# Side-chain swaps in a nanobody against head decoration protein D

The target is bacteriophage lambda head decoration protein D, from Bacteroidota.

Target sequence: MGLTGVKRTGTQGFQKVVFENVVDTLPGGLILDVKKADYPNGYVPEGTLVGRDPATGIGKVLTAVDGAIKPIGLTHRASEVSDGGNTFANGVVISGTARIKALPSVLQTIAADLAKALPRITLV

Starting nanobody, numbered sequentially along the chain: QLQLVESGGGLVQAGGSLRLSCTASGSTKIMGWFRQGPGKEREFVAVIYWNGSTTYYVDSVKGRFTISRDNAKNTLYLQMNSLKSEDTAVYYCAANKGGIIEFAYWGKGTRVTVSS

The two are predicted to dock like this:
């Protein structure tokens, strides 16, 4: 009477799986301007909204879509926050499919506007 | 450590109004209200951004609830009009601070009961 186990909880248990499909990412990743004090668990989570400052090329975590820095994508994986150095997001998804319920919680509250700001990402 | 304290809950007749308040012990960027009805998961109600004008609501409360904030007092408000029995819940204040994409800080909640 076994059910097939489809849920994994090992090393992946601290992260929700955000992306069902990744079609395209920003080449070379993105250096993020974040403070360790803002991330007490030490990581910028998978699915974090980011944009790039056009003057410096430095990435910013965005909590809104209509600010001065335009959204470019969602971080592909959790990024370890560097104390005193730059934090590197190894991938930024610019096209693909992401699960709304797995996004960081602030982004879930703005999902409709997020979909408009990232038209190559399908939110399900 | 940011602290959030809700107030203003109570018993109210259907069709009535209540105003909830939440005082934060320091500055915040995004604040919001969540609620948990009997036997249900906690659900999003409304959020408001630091600028005081960017707001989002769950569809079931649009036109009836209004979120606002007073940044000088670090206080969040929820004006709830035309209350229905399905609005019965414990209402939680939630907040983030700059740079954080999660709601990391939560109040203890204030109970709202809507009777018919």
């Amino acid at each position: 009477m076994g059910l097939t186990g489809v849920k994994r909880t090992g090393t992946q248990g601290f992260q929700k799986v955000v992306f069902e499909n990744v079609v395209d990412t920003l080449p070379g990743g993105l250096i993020l301007d974040v403070k360790k004090a803002d991330y007490p668990n030490g990581y910028v989570p998978e699915g974090t909204l980011v944009g790039r400052d056009p003057a410096t090329g430095i990435g910013k975590v965005l909590t809104a879509v209509d600010g001065a820095i335009k959204p470019i994508g969602l971080t592909h994986r959790a990024s370890e926050v560097s104390d005193g150095g730059n934090t590197f997001a190894n991938g930024v998804v610019i096209s693909g499919t992401a699960r709304i319920k797995a996004l960081p919680s602030v982004l879930q509250t703005i999902a409709a506007d997020l979909a408009k700001a990232l038209p190559r990402i399908t939110l399900v | 450590q940011l602290q959030l304290v809700e107030s203003g809950g109570g018993l109210v007749q259907a069709g009535g109004s209540l105003r909830l308040s939440c005082t934060a012990s320091g500055s915040t960027k995004i604040m919001g209200w969540f609620r948990q009805g009997p036997g249900k998961e906690r659900e999003f109600v409304a959020v408001i951004y630091w600028n005081g004008s960017t707001t989002y609501y769950v569809d079931s409360v649009k036109g009836r609830f209004t979120i606002s904030r007073d940044n000088a007092k670090n206080t969040l408000y929820l004006q709830m009009n035309s209350l229905k029995s399905e609005d019965t819940a414990v209402y939680y204040c939630a907040a983030n601070k700059g740079g954080i994409i999660e709601f990391a800080y939560w109040g203890k909640g204030t109970r709202v009961t809507v009777s018919s």

All structures and binding effects here are model predictions, and experiments might show something different.

## 1. Asn51 to Asp and Thr54 to Lys

The starting nanobody is the first template, the design against which a variant is judged. Both swaps lie in its second binding loop, CDR2, where neither Asn51 nor Thr54 has a lasting contact with the target. Predicted binding moves upward.

Lys54 forms a salt bridge with target Asp66, while Asp51 makes no stable contact and binder Ile101 loses its packing against target Thr63. The new charge pair is the likeliest source of the gain, although the swaps are not tested separately. Both enter the template.

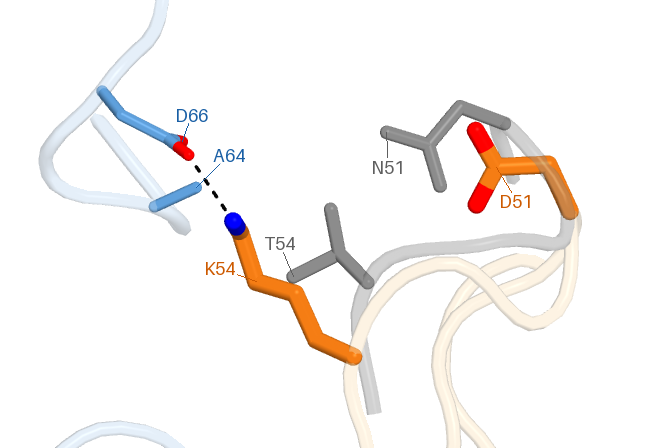
Thr54 to Lys and Asn51 to Asp with target Ala64 and Asp66, showing old side chains in gray, new ones in orange and target residues in blue. Here and below, any dashes link polar atoms that lie close in one sampled model; the text counts only contacts that most of the models share.

## 2. Tyr49 to Gly

Binder Tyr49, in CDR2, hydrogen bonds to the backbone of target Thr63 and rests against target Ala64 and Ile110. After the swap to glycine, predicted affinity falls far below that of the template.

The variant cannot be placed on the target with confidence, so its contacts are unknown. Glycine removes the whole side chain and loosens the backbone, which probably takes away a support between the target's loop and helix. Tyr49 stays.

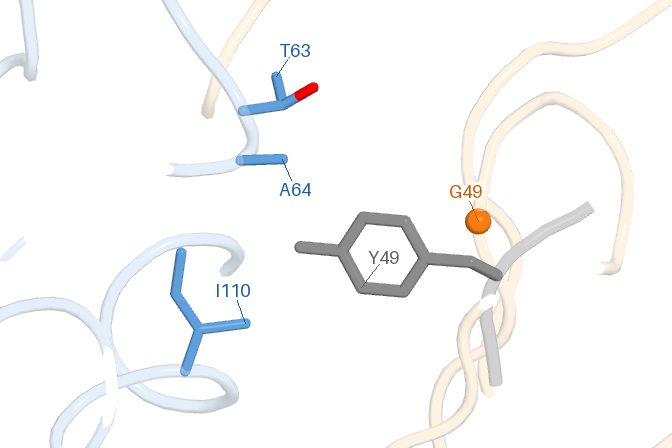
Tyr49 to Gly, with target Thr63, Ala64 and Ile110.

## 3. Gly99 to Ala

Gly99, in the binder's third binding loop, CDR3, only grazes target Asp38, Tyr39 and Val61. Adding a methyl group is predicted to be of little consequence for binding.

Ala99 brushes the same residues and also target Thr63. There appears to be room for a small side chain but little to gain from one, and the template keeps glycine.

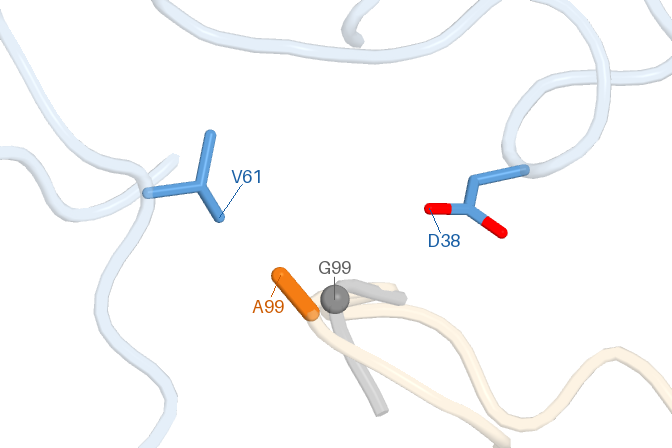
Gly99 to Ala, with target Asp38 and Val61.

## 4. Phe103 to Trp

In CDR3, Phe103 lies against Ser105, Val106 and Thr109 in a helical stretch of the target, and its backbone hydrogen bonds to that serine. With tryptophan, the modelled association deteriorates sharply.

No reliable bound arrangement emerges. A plausible reading is that this surface fits a phenyl ring closely and cannot accommodate the larger indole. The swap is set aside.

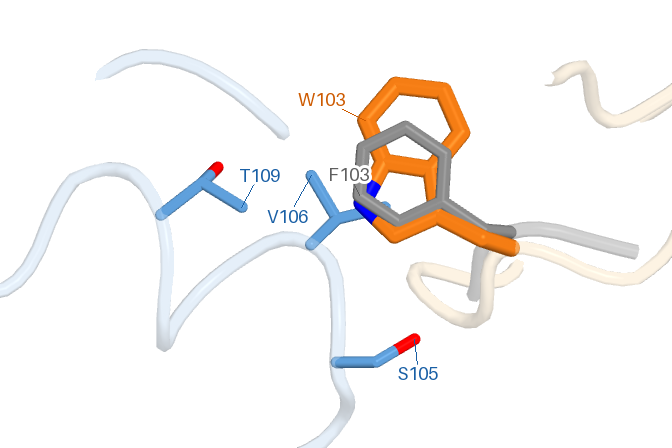
Phe103 to Trp, with target Ser105, Val106 and Thr109.

## 5. Glu102 to Gln

The neighboring binder residue, Glu102, touches target Pro104 and hydrogen bonds to both the backbone and the side chain of target Ser105. In the glutamine variant, predicted recognition of the target is poorer.

Gln102 contacts target Pro45 and Pro104, but the bonds to Ser105 are gone. A carboxylate can accept hydrogen bonds from a backbone NH and a hydroxyl at once, and an amide of similar size is probably a poor substitute in that role. Glu102 is retained.

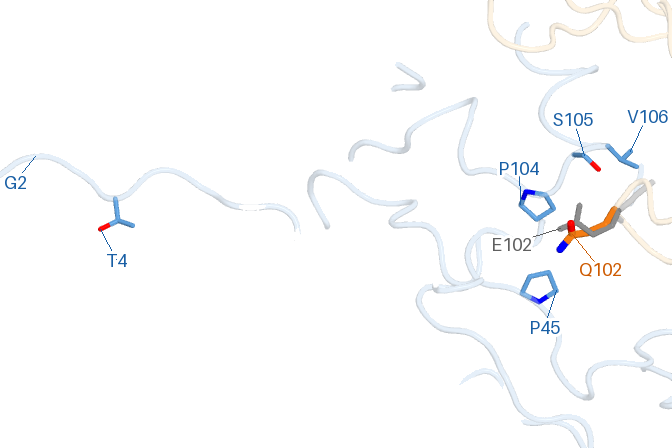
Glu102 to Gln, with target residues including Pro45, Pro104, Ser105 and Val106.

## 6. Tyr56 to Lys

Binder Tyr56, just past CDR2, packs against the target's helical residues Thr109, Ile110 and Asp113 and hydrogen bonds to the aspartate. With lysine here, computed binding moves downward.

Lys56 makes a salt bridge with target Asp113 but loses the ring's packing. Elsewhere, binder Ile101 gains contact with target Pro45 and Thr63. These additions apparently do not repay the loss of a broad aromatic surface against the helix, and the template is unchanged.

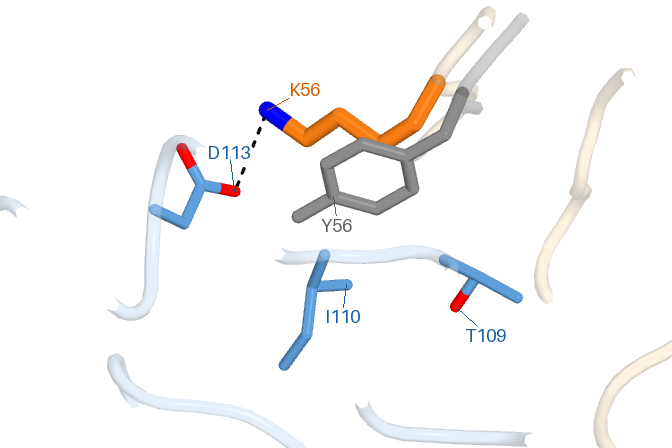
Tyr56 to Lys, with target Thr109, Ile110 and Asp113.

## 7. Lys29 to Glu

Lys29 sits in the binder's first binding loop, CDR1, without a consistent partner on the target. When its charge is reversed, predicted affinity increases greatly.

Glu29 hydrogen bonds to target Thr63 and packs against it. Further packing appears between binder Lys54 and target Asp66, binder Asn96 and target Val106, and binder Ile101 and target Pro45. A carboxylate is a good partner for a threonine hydroxyl, and this anchor may help seat the rest of the interface. The variant becomes the template.

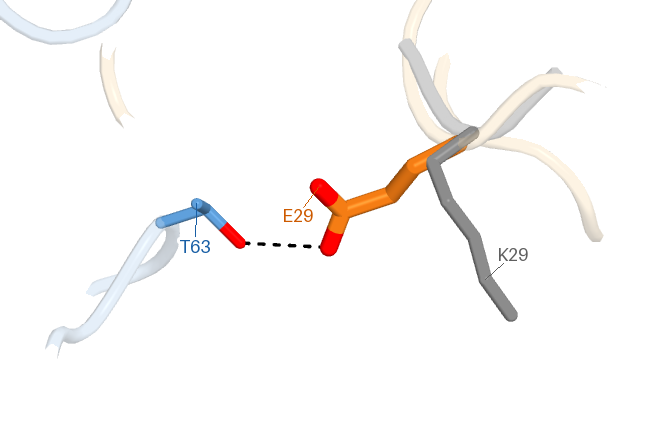
Lys29 to Glu, with target Thr63.

## 8. Gly99 to Leu

In the new template, Gly99 lightly touches target Tyr39, Val61 and Thr63. Leucine at this position is predicted to be very harmful to binding.

Despite its size, Leu99 only skims those residues and target Asp38. Binder Ile100 gains contact with target Tyr39, but binder Asn96 and Ile101 lose their packing against target Val106 and Pro45, respectively. Since alanine is tolerated on an earlier template, the likely problem is bulk that shifts CDR3. Gly99 remains.

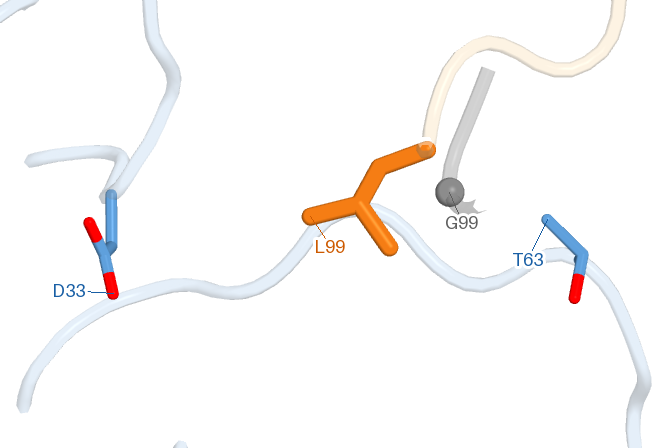
Gly99 to Leu, with target Asp33 and Thr63.

## 9. Glu29 to Asp

This swap keeps the charge of binder Glu29 but shortens the side chain that packs against and hydrogen bonds to target Thr63. The modelled association weakens.

Asp29 has no persistent contact with the target, and the packing that binder Lys54, Asn96 and Ile101 gained with Glu29 disappears. Negative charge alone seems insufficient without the length to reach the threonine. The template keeps glutamate.

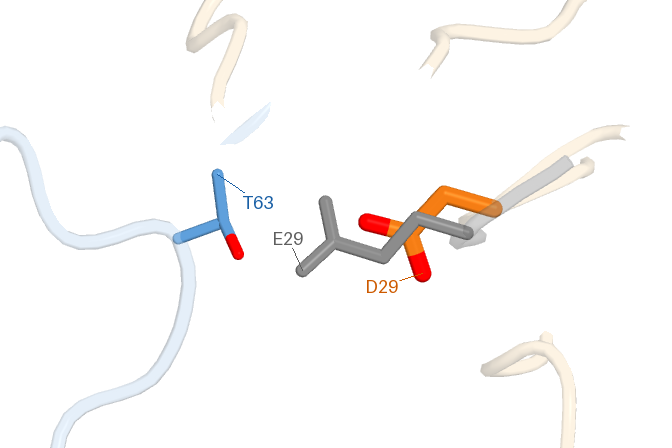
Glu29 to Asp, with target Thr63.

## 10. Glu29 to Gln and Gly99 to Ser

Binder Glu29 is bonded to target Thr63, while binder Gly99 has only glancing contact with target Tyr39, Val61 and Thr63. The double variant is predicted to recognize the target less well.

Gln29 preserves the hydrogen bond and packing at target Thr63, and the Ser99 backbone bonds to target Tyr39, so the contacts do not explain the decline. A neutral amide may bond more weakly, or serine may strain the loop, but the two effects cannot be separated. Neither swap is kept.

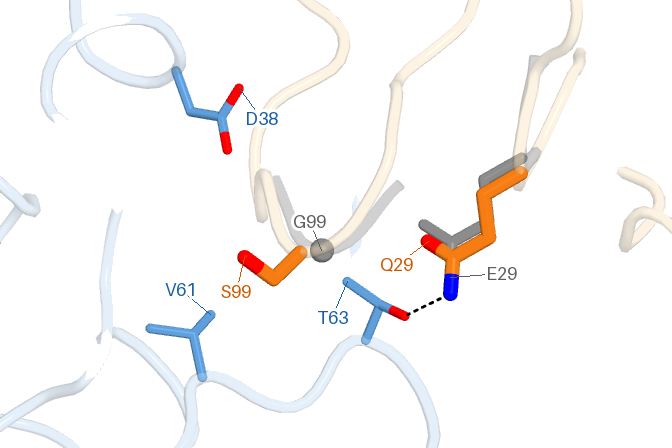
Gly99 to Ser and Glu29 to Gln, with target Asp38, Val61 and Thr63.

## 11. Ile100 to Gln

In CDR3, Ile100 places a hydrocarbon side chain against Asp38, in a short helical segment of the target. With glutamine, the predicted change in binding is upward.

Gln100 keeps that packing and adds a hydrogen bond to the Asp38 backbone. The backbones of binder Gly99 and Ile101 now bond to target Tyr39, although binder Asn96 no longer packs against target Val106. A polar side chain probably suits this polar patch better and helps settle the loop against it. Gln100 joins the template.

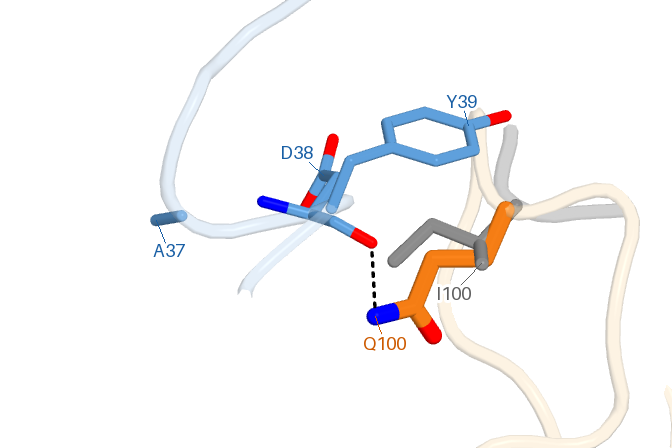
Ile100 to Gln, with target Ala37, Asp38 and Tyr39.

## 12. Gln100 to His and Phe103 to Lys

Binder Gln100 holds target Asp38, and binder Phe103 covers target Ser105, Val106 and Thr109. With both replaced, predicted affinity decreases steeply.

The variant has no dependable position on the target. Exchanging a packed ring for a flexible, charged chain is a likely cause, given that position 103 also responds badly to tryptophan, but His100 may contribute too. Both swaps are dropped.

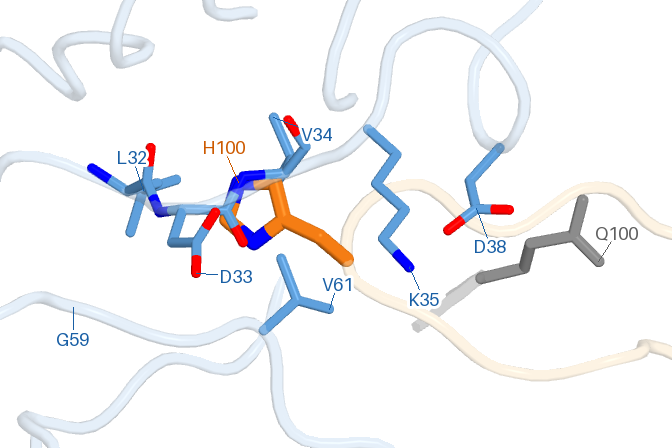
Gln100 to His, with the variant laid onto the template's pose, near target residues including Asp33, Lys35, Asp38 and Val61.

## 13. Tyr49 to Phe

In the current template, Tyr49 bonds to the backbone of target Thr63 and touches target Ala64. Removing its hydroxyl makes little difference to predicted binding.

Phe49 loses the hydrogen bond but packs against target Ala64 and Ile110. Set beside the glycine variant, this suggests that the ring matters much more than the hydroxyl. The template continues with tyrosine.

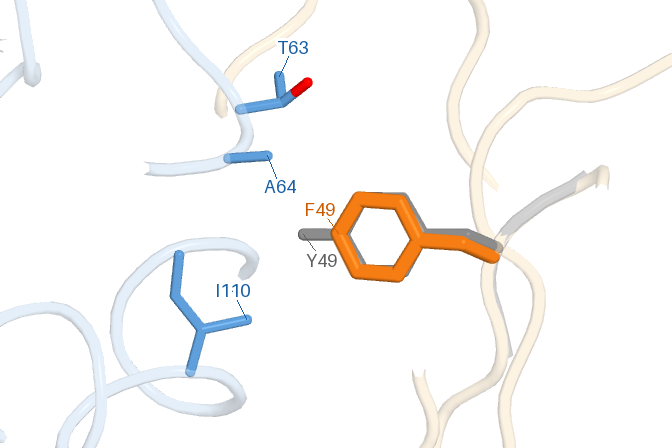
Tyr49 to Phe, with target Thr63, Ala64 and Ile110.

## 14. Glu29 to Arg and Tyr49 to Trp

Binder Glu29 and Tyr49 both hydrogen bond to target Thr63, and the tyrosine also rests on target Ala64. With these swaps, the modelled association deteriorates.

Arg29 finds no regular partner and Trp49 packs only against target Ile110, so neither holds Thr63. Binder Lys54 loses packing against target Asp66 and binder Ile101 loses its bond to target Tyr39, while the binder's Gly99 backbone gains one to target Asp38. The lysine and aspartate results at position 29 suggest that losing Glu29 is costly, but the effect of Trp49 alone is unknown. The template stands.

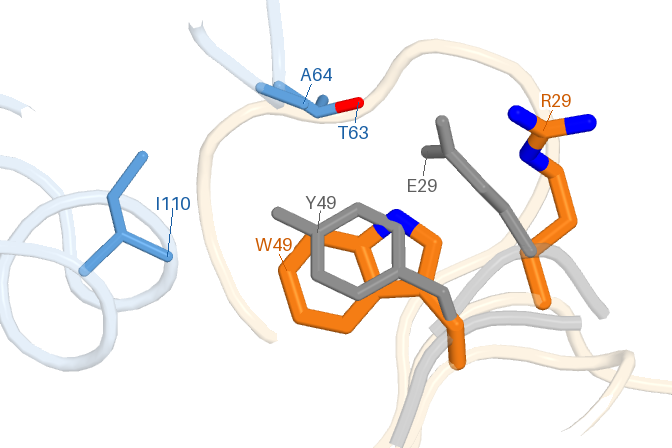
Tyr49 to Trp and Glu29 to Arg, with target Thr63, Ala64 and Ile110.

## 15. Tyr56 to Trp

Binder Tyr56 now lies against target Ile110 and Asp113, with a hydrogen bond to the latter. In the tryptophan variant, computed recognition of the target is poorer.

Trp56 makes the same set of contacts, which therefore offers no explanation. The larger ring may simply meet the helix with less favorable geometry. Tyr56 stays.

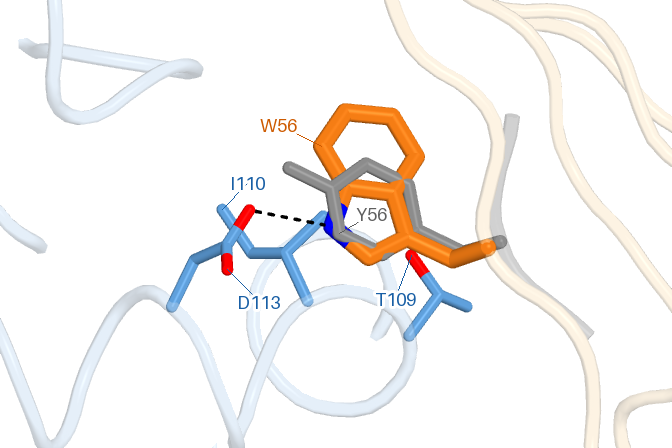
Tyr56 to Trp, with target Thr109, Ile110 and Asp113.

## 16. Gly98 to Pro

Gly98, in CDR3, has only marginal contact with target Asp38. The swap to proline is predicted to be essentially neutral for binding.

Pro98 is just as peripheral. The loop apparently accepts a stiffer backbone here without benefiting from it, and the swap is not carried forward.

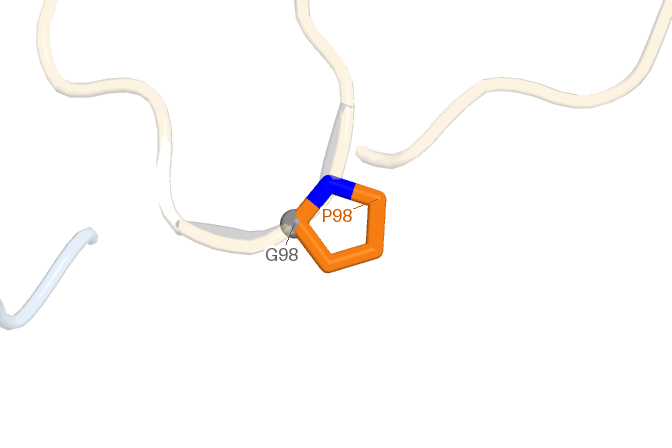
Gly98 to Pro, with no target residue near enough to be drawn.

## 17. Asn96 to Leu

Near the start of CDR3, Asn96 makes faint contact with target Thr63 and Val106. With leucine, the modelled association becomes much weaker.

Leu96 does pack against target Val106. However, binder Glu29 and Lys54 lose their packing against target Thr63 and Asp66, respectively, and binder Ile101 loses its backbone bond to target Tyr39. Asparagine may support a loop shape on which these other contacts depend. The template keeps Asn96.

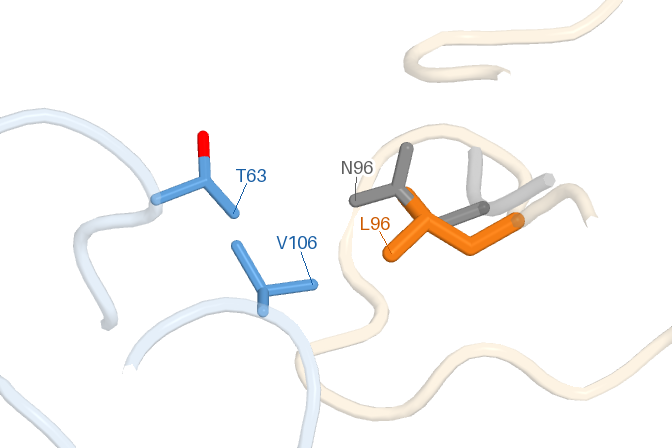
Asn96 to Leu, with target Thr63 and Val106.

## The resulting design

The best design is variant 11, which differs from the start by Lys29 to Glu, Asn51 to Asp, Thr54 to Lys and Ile100 to Gln. Its predicted binding is far better than that of the starting nanobody, and its interface is modelled with confidence.

Final sequence: QLQLVESGGGLVQAGGSLRLSCTASGSTEIMGWFRQGPGKEREFVAVIYWDGSKTYYVDSVKGRFTISRDNAKNTLYLQMNSLKSEDTAVYYCAANKGGQIEFAYWGKGTRVTVSS

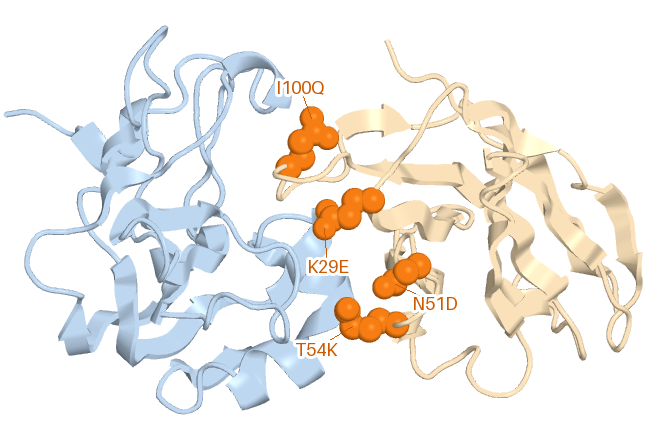
The whole final complex, with the target in pale blue, the binder in pale orange and the side chains that differ from the start as orange spheres.

## What the target wants from a binder

Along the target's helical surface from Ser105 to Asp113, the predictions favor aromatic rings of moderate size: phenylalanine at binder position 103, tyrosine at 56, and either at 49, which also meets target Ala64. Binder Glu102 supplies a carboxylate for target Ser105. Binder Ile101 packs broadly among target Pro45, Thr48, Val61, Thr63, Pro104 and Leu107, binder Ile30 meets target Val106, and binder Phe44 and Val47 meet target Thr109, although no variant tests these positions.

At the target's polar patches, the predictions favor long polar side chains on the binder: Glu29 for target Thr63, Gln100 for the backbone of target Asp38, and probably Lys54, tested only alongside Asp51, for target Asp66. Binder position 99 is best kept as small as glycine or alanine, while 98 tolerates proline.

On the binder, the predictions argue against removing the ring at 49 or 56, tryptophan at 56 or 103, glutamine at 102, a shorter or positive side chain at 29, and leucine at 96 or 99. Light contact with the target does not mean that a position has room for a larger or more hydrophobic residue.